# Swapping antibody residues against a CdiI immunity protein

The target, a CdiI immunity domain protein from *Caldithrix abyssi*: MDKQKIKEWFPSAFMRYTRFYKDLANADVPSEEHDDLILCREEIEDFMELFPDELTDEQKKAIQKADRWILEHADQVIPQIRGFTNKPSAKYWWEHPSTLSQKAAQLMNDE

The starting antibody Fv: VH: EVQLVESGGGLVQPGGSLRLSCAASGFTISSNYMSWVRQAPGKGLEWVSLINTGGLTTYADSVKGRFIISRDNSKNTLYLQMNSLRAEDTAVYYCAREEGRGGLGVWGQGTTVTVSS VL: DIQLTQSPSFLSASVGDRVTITCRASQGIRNRLAWYQQKPGKAPKLLIYGGSNLESGVPSRFSGSGSGTEFKLTISSLQPEDFATYYCQQNNPYSPYTFGQGTRLEIK

The two are predicted to dock like this:
């Protein structure tokens, strides 16, 4: 895995995801824009796995805000998610309607 | 309908340059990972380059520093600028769209590049 | 770079046979593996992505399995149209994608 490429790709993915995540709930936005946001979240996750200590507190909060908003609006988001794999993973919850739904249920049940 | 059409192949001398084009229809290239893949006569598939949705790129070592992948979003067209061409660059060149990050699900018909003196 | 080695490189089989092609990666690639079919003079066709997901329009006799470093493509009952060359591919976008060397499947 090319660690330098992961660092290089992160800033653009971060900016697009944290600015436009609400478009995932908007059925009038073209499906290509939904796919772009999902791919941005993949690139963010790749960075978080290898460089967790290089995120600023503001970056962590922005990602968490976007993720939380998506999960809080799961009923509106799920119809836009085409699914990148038939084998859902809790780690990659944004990739599949079923894992997104499960993650959203967990969020609602947290104390 | 989703379609990719390559053009710009031809005969070129070693050391020469050529630019390939790949016109996309039925989808937006900037919202997908896009690749160039080549196949030398009688040989297997070789990946050449990728551009992500943000316009960032990766290259095969065999072409790095000589080839430049790019796109023009207003024309919905992918490009491969090939410089310092060598005989071993002779191949059919395909453009392809990735299915998320799962695999190359849409391919063009290919365009042939021949590098010969 | 991640090297992919397919086995066998050549296979002769009869219509109705069950065939399995193996792809081994030089290091772990999680589920980032795709399988392609290519017939002479044609572009490759995606069969399996993410290690085991069947591409739309691909017959259910094709299946993919494996994770990590060892992956298999299985054709449960070989048909006349399945005689082709098959490639595996890993697709980590931060480094070069790589293809296996190919497996040519011919009629016995």
């Amino acid at each position: 895995m090319d660690k330098q490429k992961i660092k290089e790709w992160f800033p653009s993915a971060f900016m697009r995801y944290t600015r436009f995540y609400k478009d995932l709930a908007n059925a009038d936005v073209p499906s290509e824009e939904h796919d772009d946001l999902i791919l941005c979240r993949e690139e963010i996750e790749d960075f978080m796995e290898l460089f967790p200590d290089e995120l600023t507190d503001e970056q962590k909060k922005a990602i968490q805000k976007a993720d939380r908003w998506i999960l809080e609006h799961a009923d509106q988001v799920i119809p836009q998610i085409r699914g990148f794999t038939n084998k859902p993973s809790a780690k990659y919850w944004w990739e599949h309607p079923s894992t997104l739904s499960q993650k959203a249920a967990q969020l609602m049940n947290d104390e | 309908e989703v379609q990719l059409v390559e053009s710009g192949g031809g005969l070129v001398q070693p050391g020469g340059s050529l630019r390939l084009s790949c016109a996309a229809s039925g989808f937006t290239i900037s919202s997908n990972y896009m690749s160039w893949v080549r196949q030398a006569p009688g040989k297997g598939l070789e990946w050449v380059s990728l551009i992500n949705t943000g316009g960032l790129t990766t290259y095969a070592d065999s072409v790095k520093g000589r080839f430049i992948i790019s796109r023009d979003n207003s024309k919905n067209t992918l490009y491969l600028q090939m410089n310092s061409l060598r005989a071993e660059d002779t191949a059919v060149y395909y453009c392809a769209r990735e299915e998320g990050r799962g695999g190359l699900g849409v391919w063009g018909q290919g365009t042939t590049v021949t590098v010969s003196s | 770079d991640i090297q992919l080695t397919q086995s066998p490189s050549f296979l002769s089989a009869s219509v109705g046979d069950r065939v399995t092609i193996t792809c081994r990666a030089s290091q772990g690639i999680r589920n980032r593996l795709a399988w392609y079919q290519q017939k002479p003079g044609k572009a490759p066709k995606l069969l399996i992505y993410g290690g085991s997901n069947l591409e739309s329009g691909v017959p259910s006799r094709f299946s993919g399995s494996g994770s990590g470093t060892e992956f298999k493509l299985t054709i449960s009952s070989l048909q006349p149209e399945d005689f082709a060359t098959y490639y595996c591919q890993q697709n980590n976008p931060y480094s070069p994608y790589t293809f296996g060397q190919g497996t040519r499947l011919e009629i016995k």

Binder residues are labelled heavy or light and numbered sequentially along each chain; unlabelled residues are the target's. All structures and binding effects here came from computer prediction, with nothing measured at the bench.

The site was mostly helical. One helix presented K5, I6, E8, W9 and S12, while an acidic stretch from E32 to D46 surrounded the hydrophobic L39. The starting design, the first baseline, met W9 with both chains and E42 with arginines.

## Trial 1: heavy E to S at position 99; light N to Y at position 31 and Y to I at position 94

Where these swaps were made, predicted affinity climbed. Light Y31 reached T85 and K87, which the asparagine had not. Light I94 kept contact with K5, I6 and W9 but gave up the hydrogen bond to D46. Heavy S99 made no lasting contact, though shedding a negative charge may have suited this acidic target. The pose shifted, and all three swaps entered the baseline.

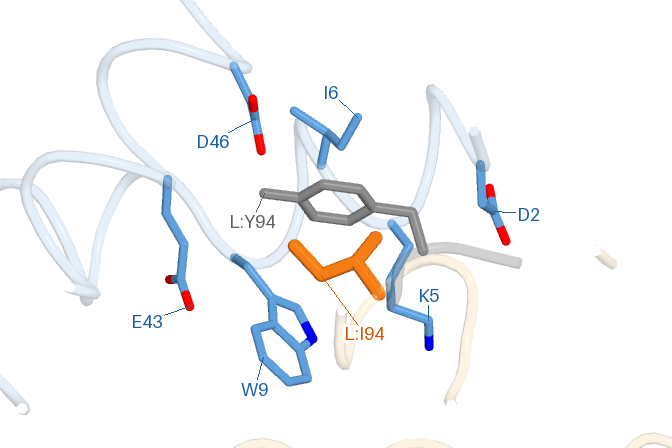
Light Y to I at position 94 near target K5, I6, W9 and D46, with the old side chain gray, the new orange and the target blue. Dashes in these pictures mark polar contacts in a single prediction; the discussion ignores those that don't recur across predictions.

## Trial 2: heavy N to Y at position 32 and T to R at position 58

For this variant, predicted affinity declined sharply. Heavy N32 had rested against E32 and heavy T58 against W9. Both replacements were bulkier, but without a reliable pose the cause stayed unclear.

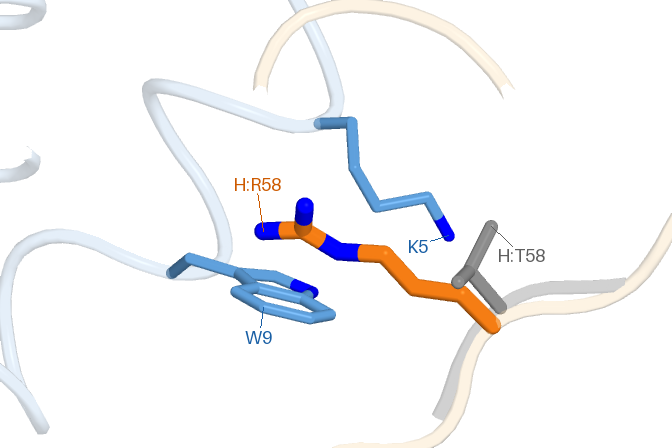
Heavy T to R at position 58, overlaid on the earlier pose near target K5 and W9.

## Trial 3: heavy N to Y at position 32 and T to R at position 58; light I to Y at position 94

This binder underperformed the baseline in predicted binding. Heavy Y32 hydrogen-bonded to E33 and heavy R58 formed a salt bridge with E8, but heavy T53 lost D36. Light Y94, the only difference from trial 2, softened the loss, perhaps by restoring the hydrogen bond to D46.

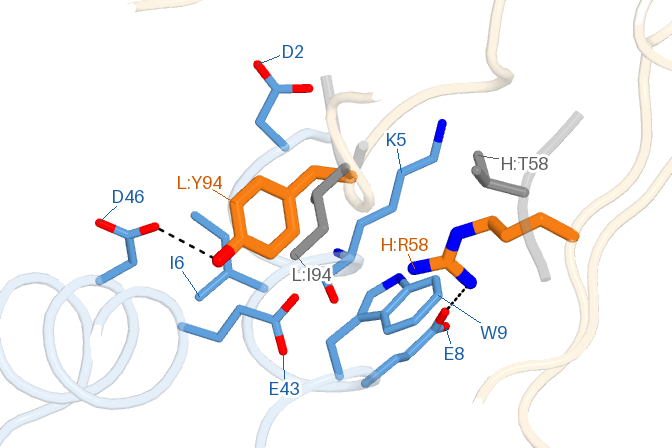
Light I to Y at position 94 and heavy T to R at position 58, near target K5, E8, W9 and D46.

## Trial 4: heavy Y to F at position 33, N to Q at position 52 and G to S at position 54

These swaps rendered the binder far less potent in the model, with no dependable pose. Heavy F33 lacked the hydroxyl that had bonded to E43. The other swaps added bulk near W9, S12 and R16, where room may have been short.

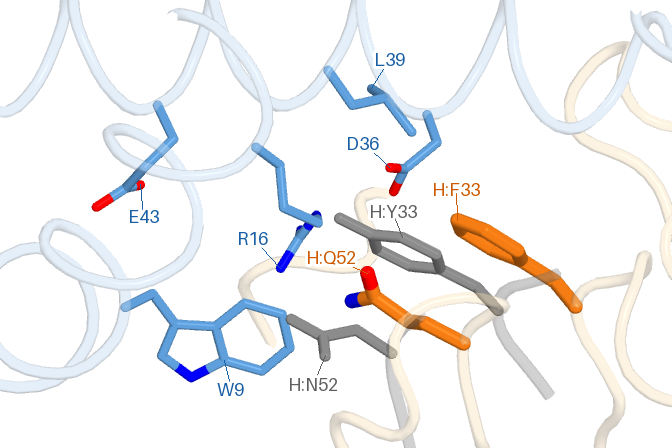
Heavy Y to F at position 33 and N to Q at position 52, near target W9, L39 and E43.

## Trial 5: heavy T to I at position 58 and R to N at position 101; light I to F at position 94

After these swaps, the binder was expected to bind much more loosely, and its placement was uncertain. Heavy R101 had lain along I38, L39 and F84 while pairing with E42; asparagine offered neither that reach nor that charge. Heavy I58 and light F94 also altered residues touching W9.

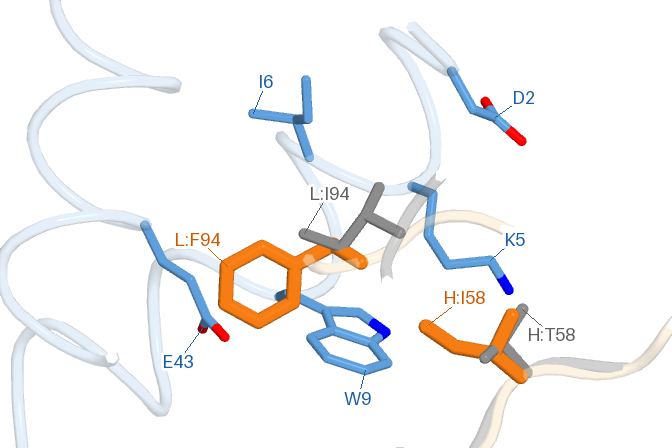
Light I to F at position 94 and heavy T to I at position 58, overlaid on the earlier pose near target K5, I6 and W9.

## Trial 6: heavy L to Y at position 50; light R to S at position 30 and S to H at position 95

With these swaps, predicted affinity fell steeply and no trustworthy pose emerged. Serine could not replace light R30's salt bridges to E42 and E95. The other swaps put rings where the binder had only grazed W9 and M1.

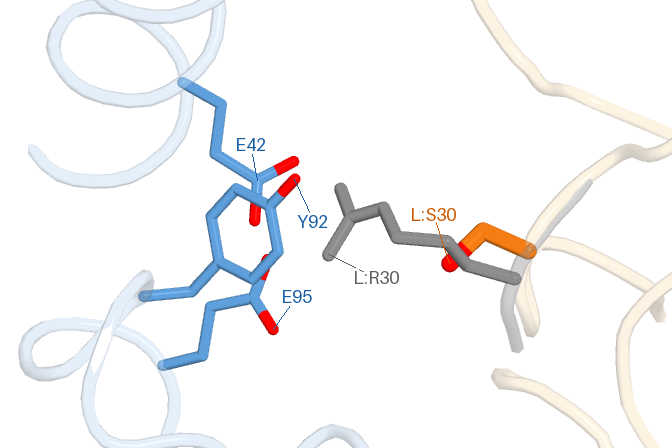
Light R to S at position 30, overlaid on the earlier pose near target E42, Y92 and E95.

## Trial 7: heavy G to N at position 54; light Y to Q at position 49 and P to R at position 93

For this variant, computed affinity declined greatly. Light P93 had set its rigid ring against W9, while heavy G54 and framework residue light Y49 had only brushed the target. Replacing proline and glycine can reshape loops, but the model could not place the binder reliably.

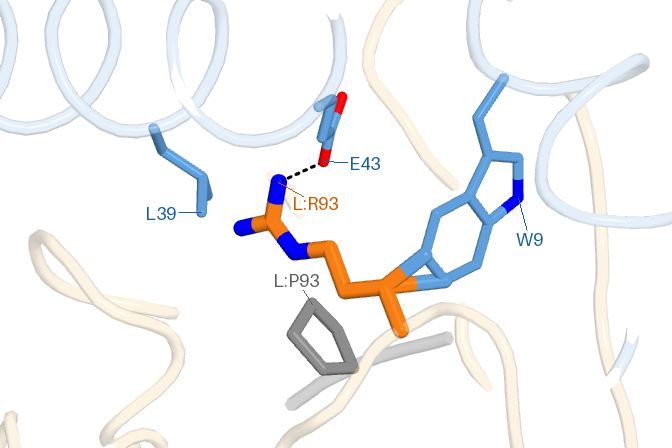
Light P to R at position 93 near target W9, L39 and E43.

## Trial 8: heavy T to N at position 57; light Y to H at position 31

This binder fell far short of the baseline in predicted binding and found no settled pose. Light Y31 had leaned on T85 and K87, and heavy T57 had skimmed K5 and W9. These modest contacts did not explain so large a drop.

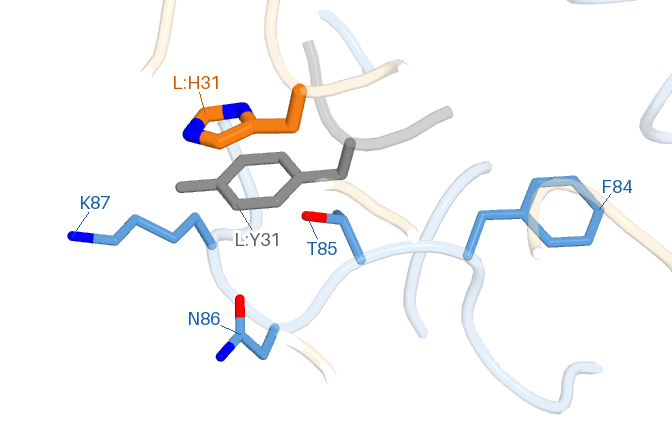
Light Y to H at position 31 near target F84, T85 and K87.

## Trial 9: heavy Y to L at position 33 and T to R at position 58; light I to Y at position 94

These swaps made the binder more potent in the model. Heavy L33 traded the tyrosine's contacts with L39 and E43 for W9, a natural partner for leucine. Heavy R58 bonded to the K5 backbone and paired with E8, and light Y94 regained D46. As the pose shifted, heavy L50 also settled against W9 and heavy N52 bonded to S12.

Trial 3 had shared the last two swaps, so their value seemed to depend on heavy positions 32 and 33. All three swaps joined the baseline.

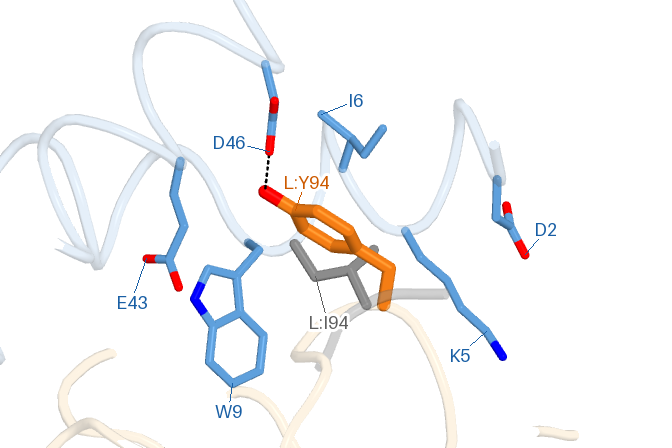
Light I to Y at position 94 near target K5, I6, W9 and D46.

## Trial 10: heavy N to F at position 52; light R to M at position 30 and Y to R at position 49

After these swaps, binding was predicted to be much looser, with the pose unresolved. Heavy F52 could not keep the side-chain hydrogen bond to S12, nor light M30 the salt bridge to E42. Any attraction between light R49 and nearby D35 apparently did not compensate.

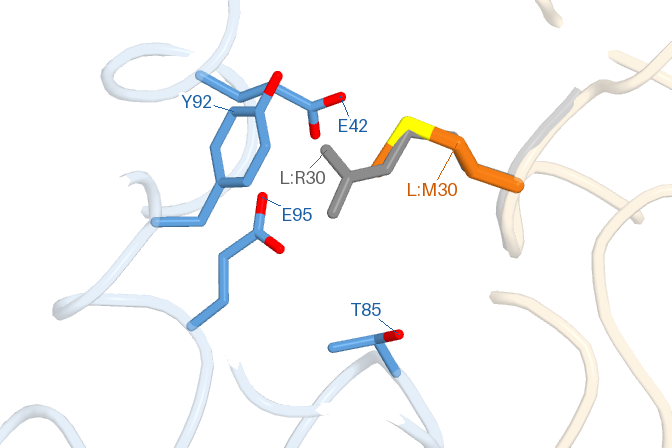
Light R to M at position 30, overlaid on the earlier pose near target E42 and E95.

## Trial 11: heavy N to G at position 52; light Y to F at position 31 and P to L at position 93

Where these swaps were made, predicted affinity plunged and no credible pose remained. Heavy G52 had no side chain for W9 or S12. Light F31 lacked the hydroxyl for bonding to E42 and E95, and light L93 replaced the ring beside W9 and E43. Any of these could have contributed.

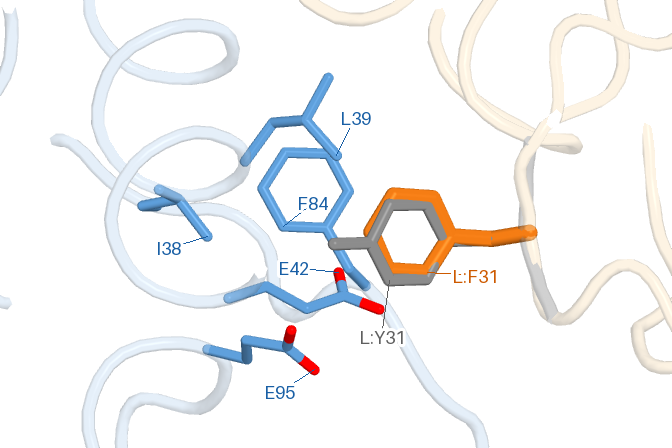
Light Y to F at position 31, overlaid on the earlier pose near target E42, F84 and E95.

## Trial 12: heavy R to D at position 58; light R to N at position 30

For this variant, predicted affinity declined. Heavy D58 formed a salt bridge with K5 in place of the arginine's bonds to E8 and the K5 backbone. Light N30 let go of E42, and heavy L33 lost W9. Removing positive charge probably suited the acidic surface poorly.

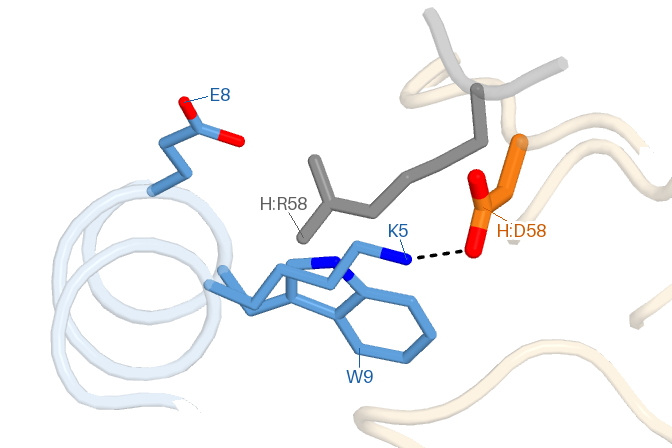
Heavy R to D at position 58 near target K5, E8 and W9.

## Trial 13: heavy L to Y at position 50 and L to A at position 56

This binder trailed the baseline by a wide margin in predicted binding and could not be placed with confidence. Both leucines had touched W9. Tyrosine may have crowded the tryptophan, while alanine may have left a gap.

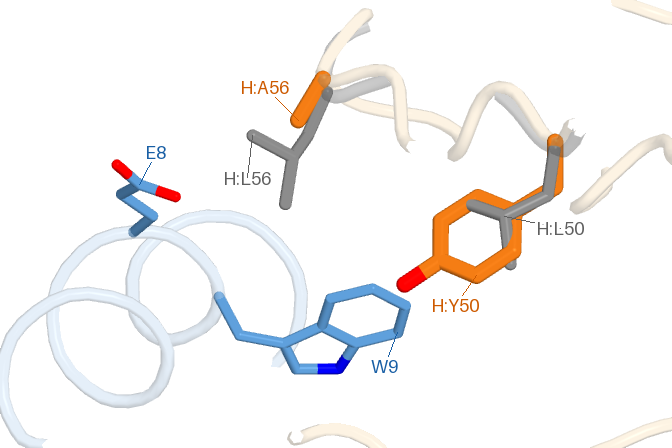
Heavy L to A at position 56 and L to Y at position 50, overlaid on the earlier pose near target E8 and W9.

## Trial 14: heavy G to E at position 100; light Y to F at position 31 and G to S at position 50

These swaps left the binder far less potent in the model, its pose in doubt. Heavy G100 had sat near D36 and L39, where glutamate risked charge repulsion. Light F31 again lacked the hydroxyl, and light S50 added bulk near F84.

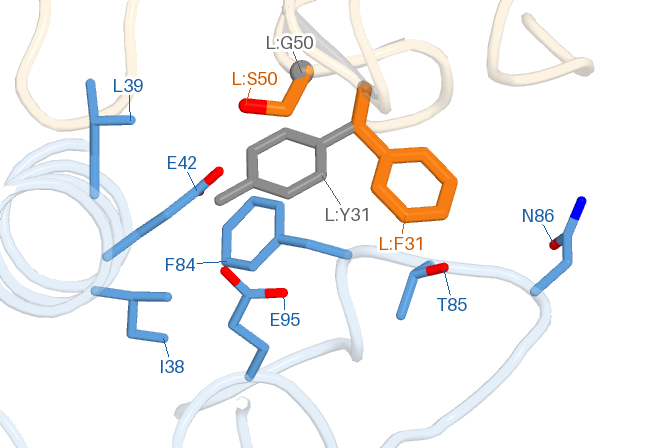
Light Y to F at position 31 and G to S at position 50, overlaid on the earlier pose near target E42, F84 and E95.

## Trial 15: light R to Y at position 32 and P to R at position 93

After these swaps, the binder was expected to bind more loosely. Light Y32 turned a salt bridge with E42 into a hydrogen bond. Light R93 kept W9, reached L39 and paired with E43, but heavy R58 lost K5. The new contacts apparently did not repay those losses.

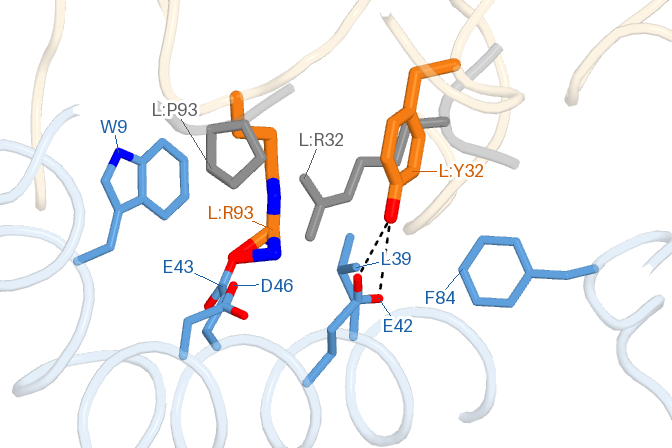
Light P to R at position 93 and R to Y at position 32, near target W9, L39, E42 and E43.

## Trial 16: heavy L to W at position 56, R to M at position 58 and R to M at position 101

With these swaps, predicted affinity dropped heavily and the pose was unreliable. Methionine kept much of arginine's length but none of its charge, both beside E8 at heavy 58 and beside D35 and D36 at heavy 101. Heavy W56 may also have crowded W9.

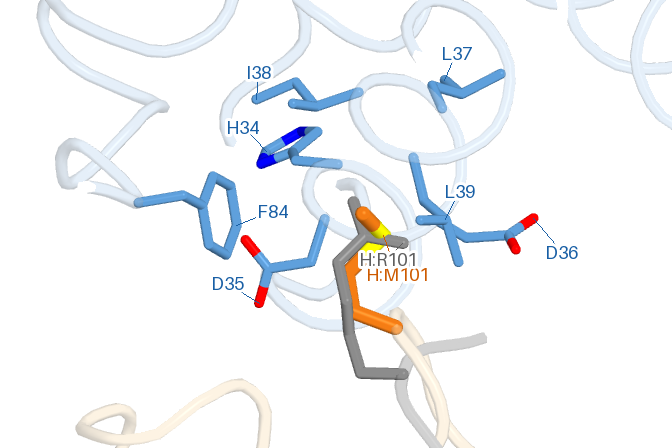
Heavy R to M at position 101, overlaid on the earlier pose near target D35, D36 and L39.

## Trial 17: light Y to N at position 31 and E to P at position 55

For this variant, predicted affinity improved. Light N31 gave up the tyrosine's hydrogen bonds to E42 and E95 and merely brushed F84. Light P55 grazed E32, where the glutamate had made no lasting contact. These contacts did not explain the gain, though losing a negative charge may have helped. Both swaps were kept.

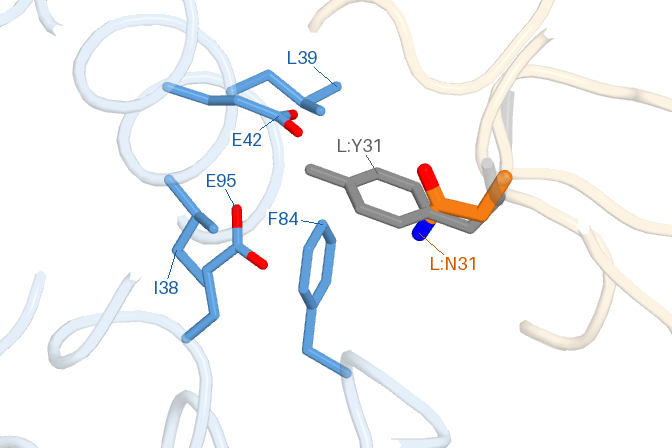
Light Y to N at position 31 near target E42, F84 and E95.

## The final design

Trial 17 gave the best design overall: VH: EVQLVESGGGLVQPGGSLRLSCAASGFTISSNLMSWVRQAPGKGLEWVSLINTGGLTRYADSVKGRFIISRDNSKNTLYLQMNSLRAEDTAVYYCARESGRGGLGVWGQGTTVTVSS VL: DIQLTQSPSFLSASVGDRVTITCRASQGIRNRLAWYQQKPGKAPKLLIYGGSNLPSGVPSRFSGSGSGTEFKLTISSLQPEDFATYYCQQNNPYSPYTFGQGTRLEIK

It carried heavy L33, R58 and S99 and light P55, with light 31 and 94 back to their original residues. It was predicted to bind far better than the start, through an interface modelled with moderate confidence.

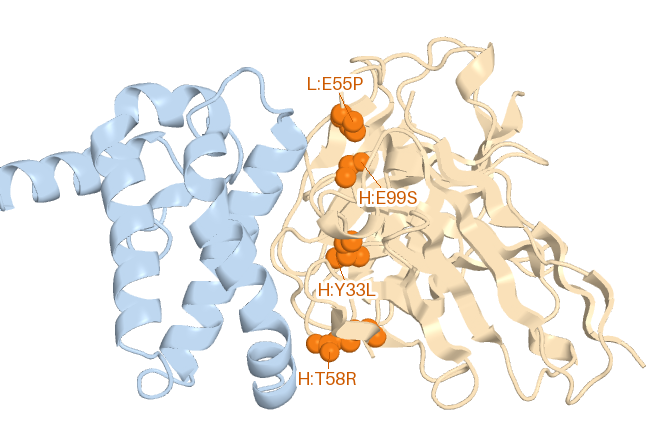
The final complex, with the target pale blue, the binder pale orange and side chains differing from the start as orange spheres.

## What this target wants

Because swaps came in groups, most preferences are inferences. The predictions favored a close, largely hydrophobic fit around W9: leucines at heavy 33, 50 and 56, proline at light 93 and tyrosine at light 94. That tyrosine also hydrogen-bonded to D46, as heavy N52 did to S12.

They also favored arginines facing the acids: heavy 58 at E8, heavy 101 at D36 and E43, light 30 at E42 and D46, and light 32 at E42 and E43. Light 31 did not need a large ring in the final design.

The predictions argued against removing those arginines, adding negative charge near the acidic stretch, replacing heavy N52 or light P93, or resizing the leucines at heavy 50 and 56.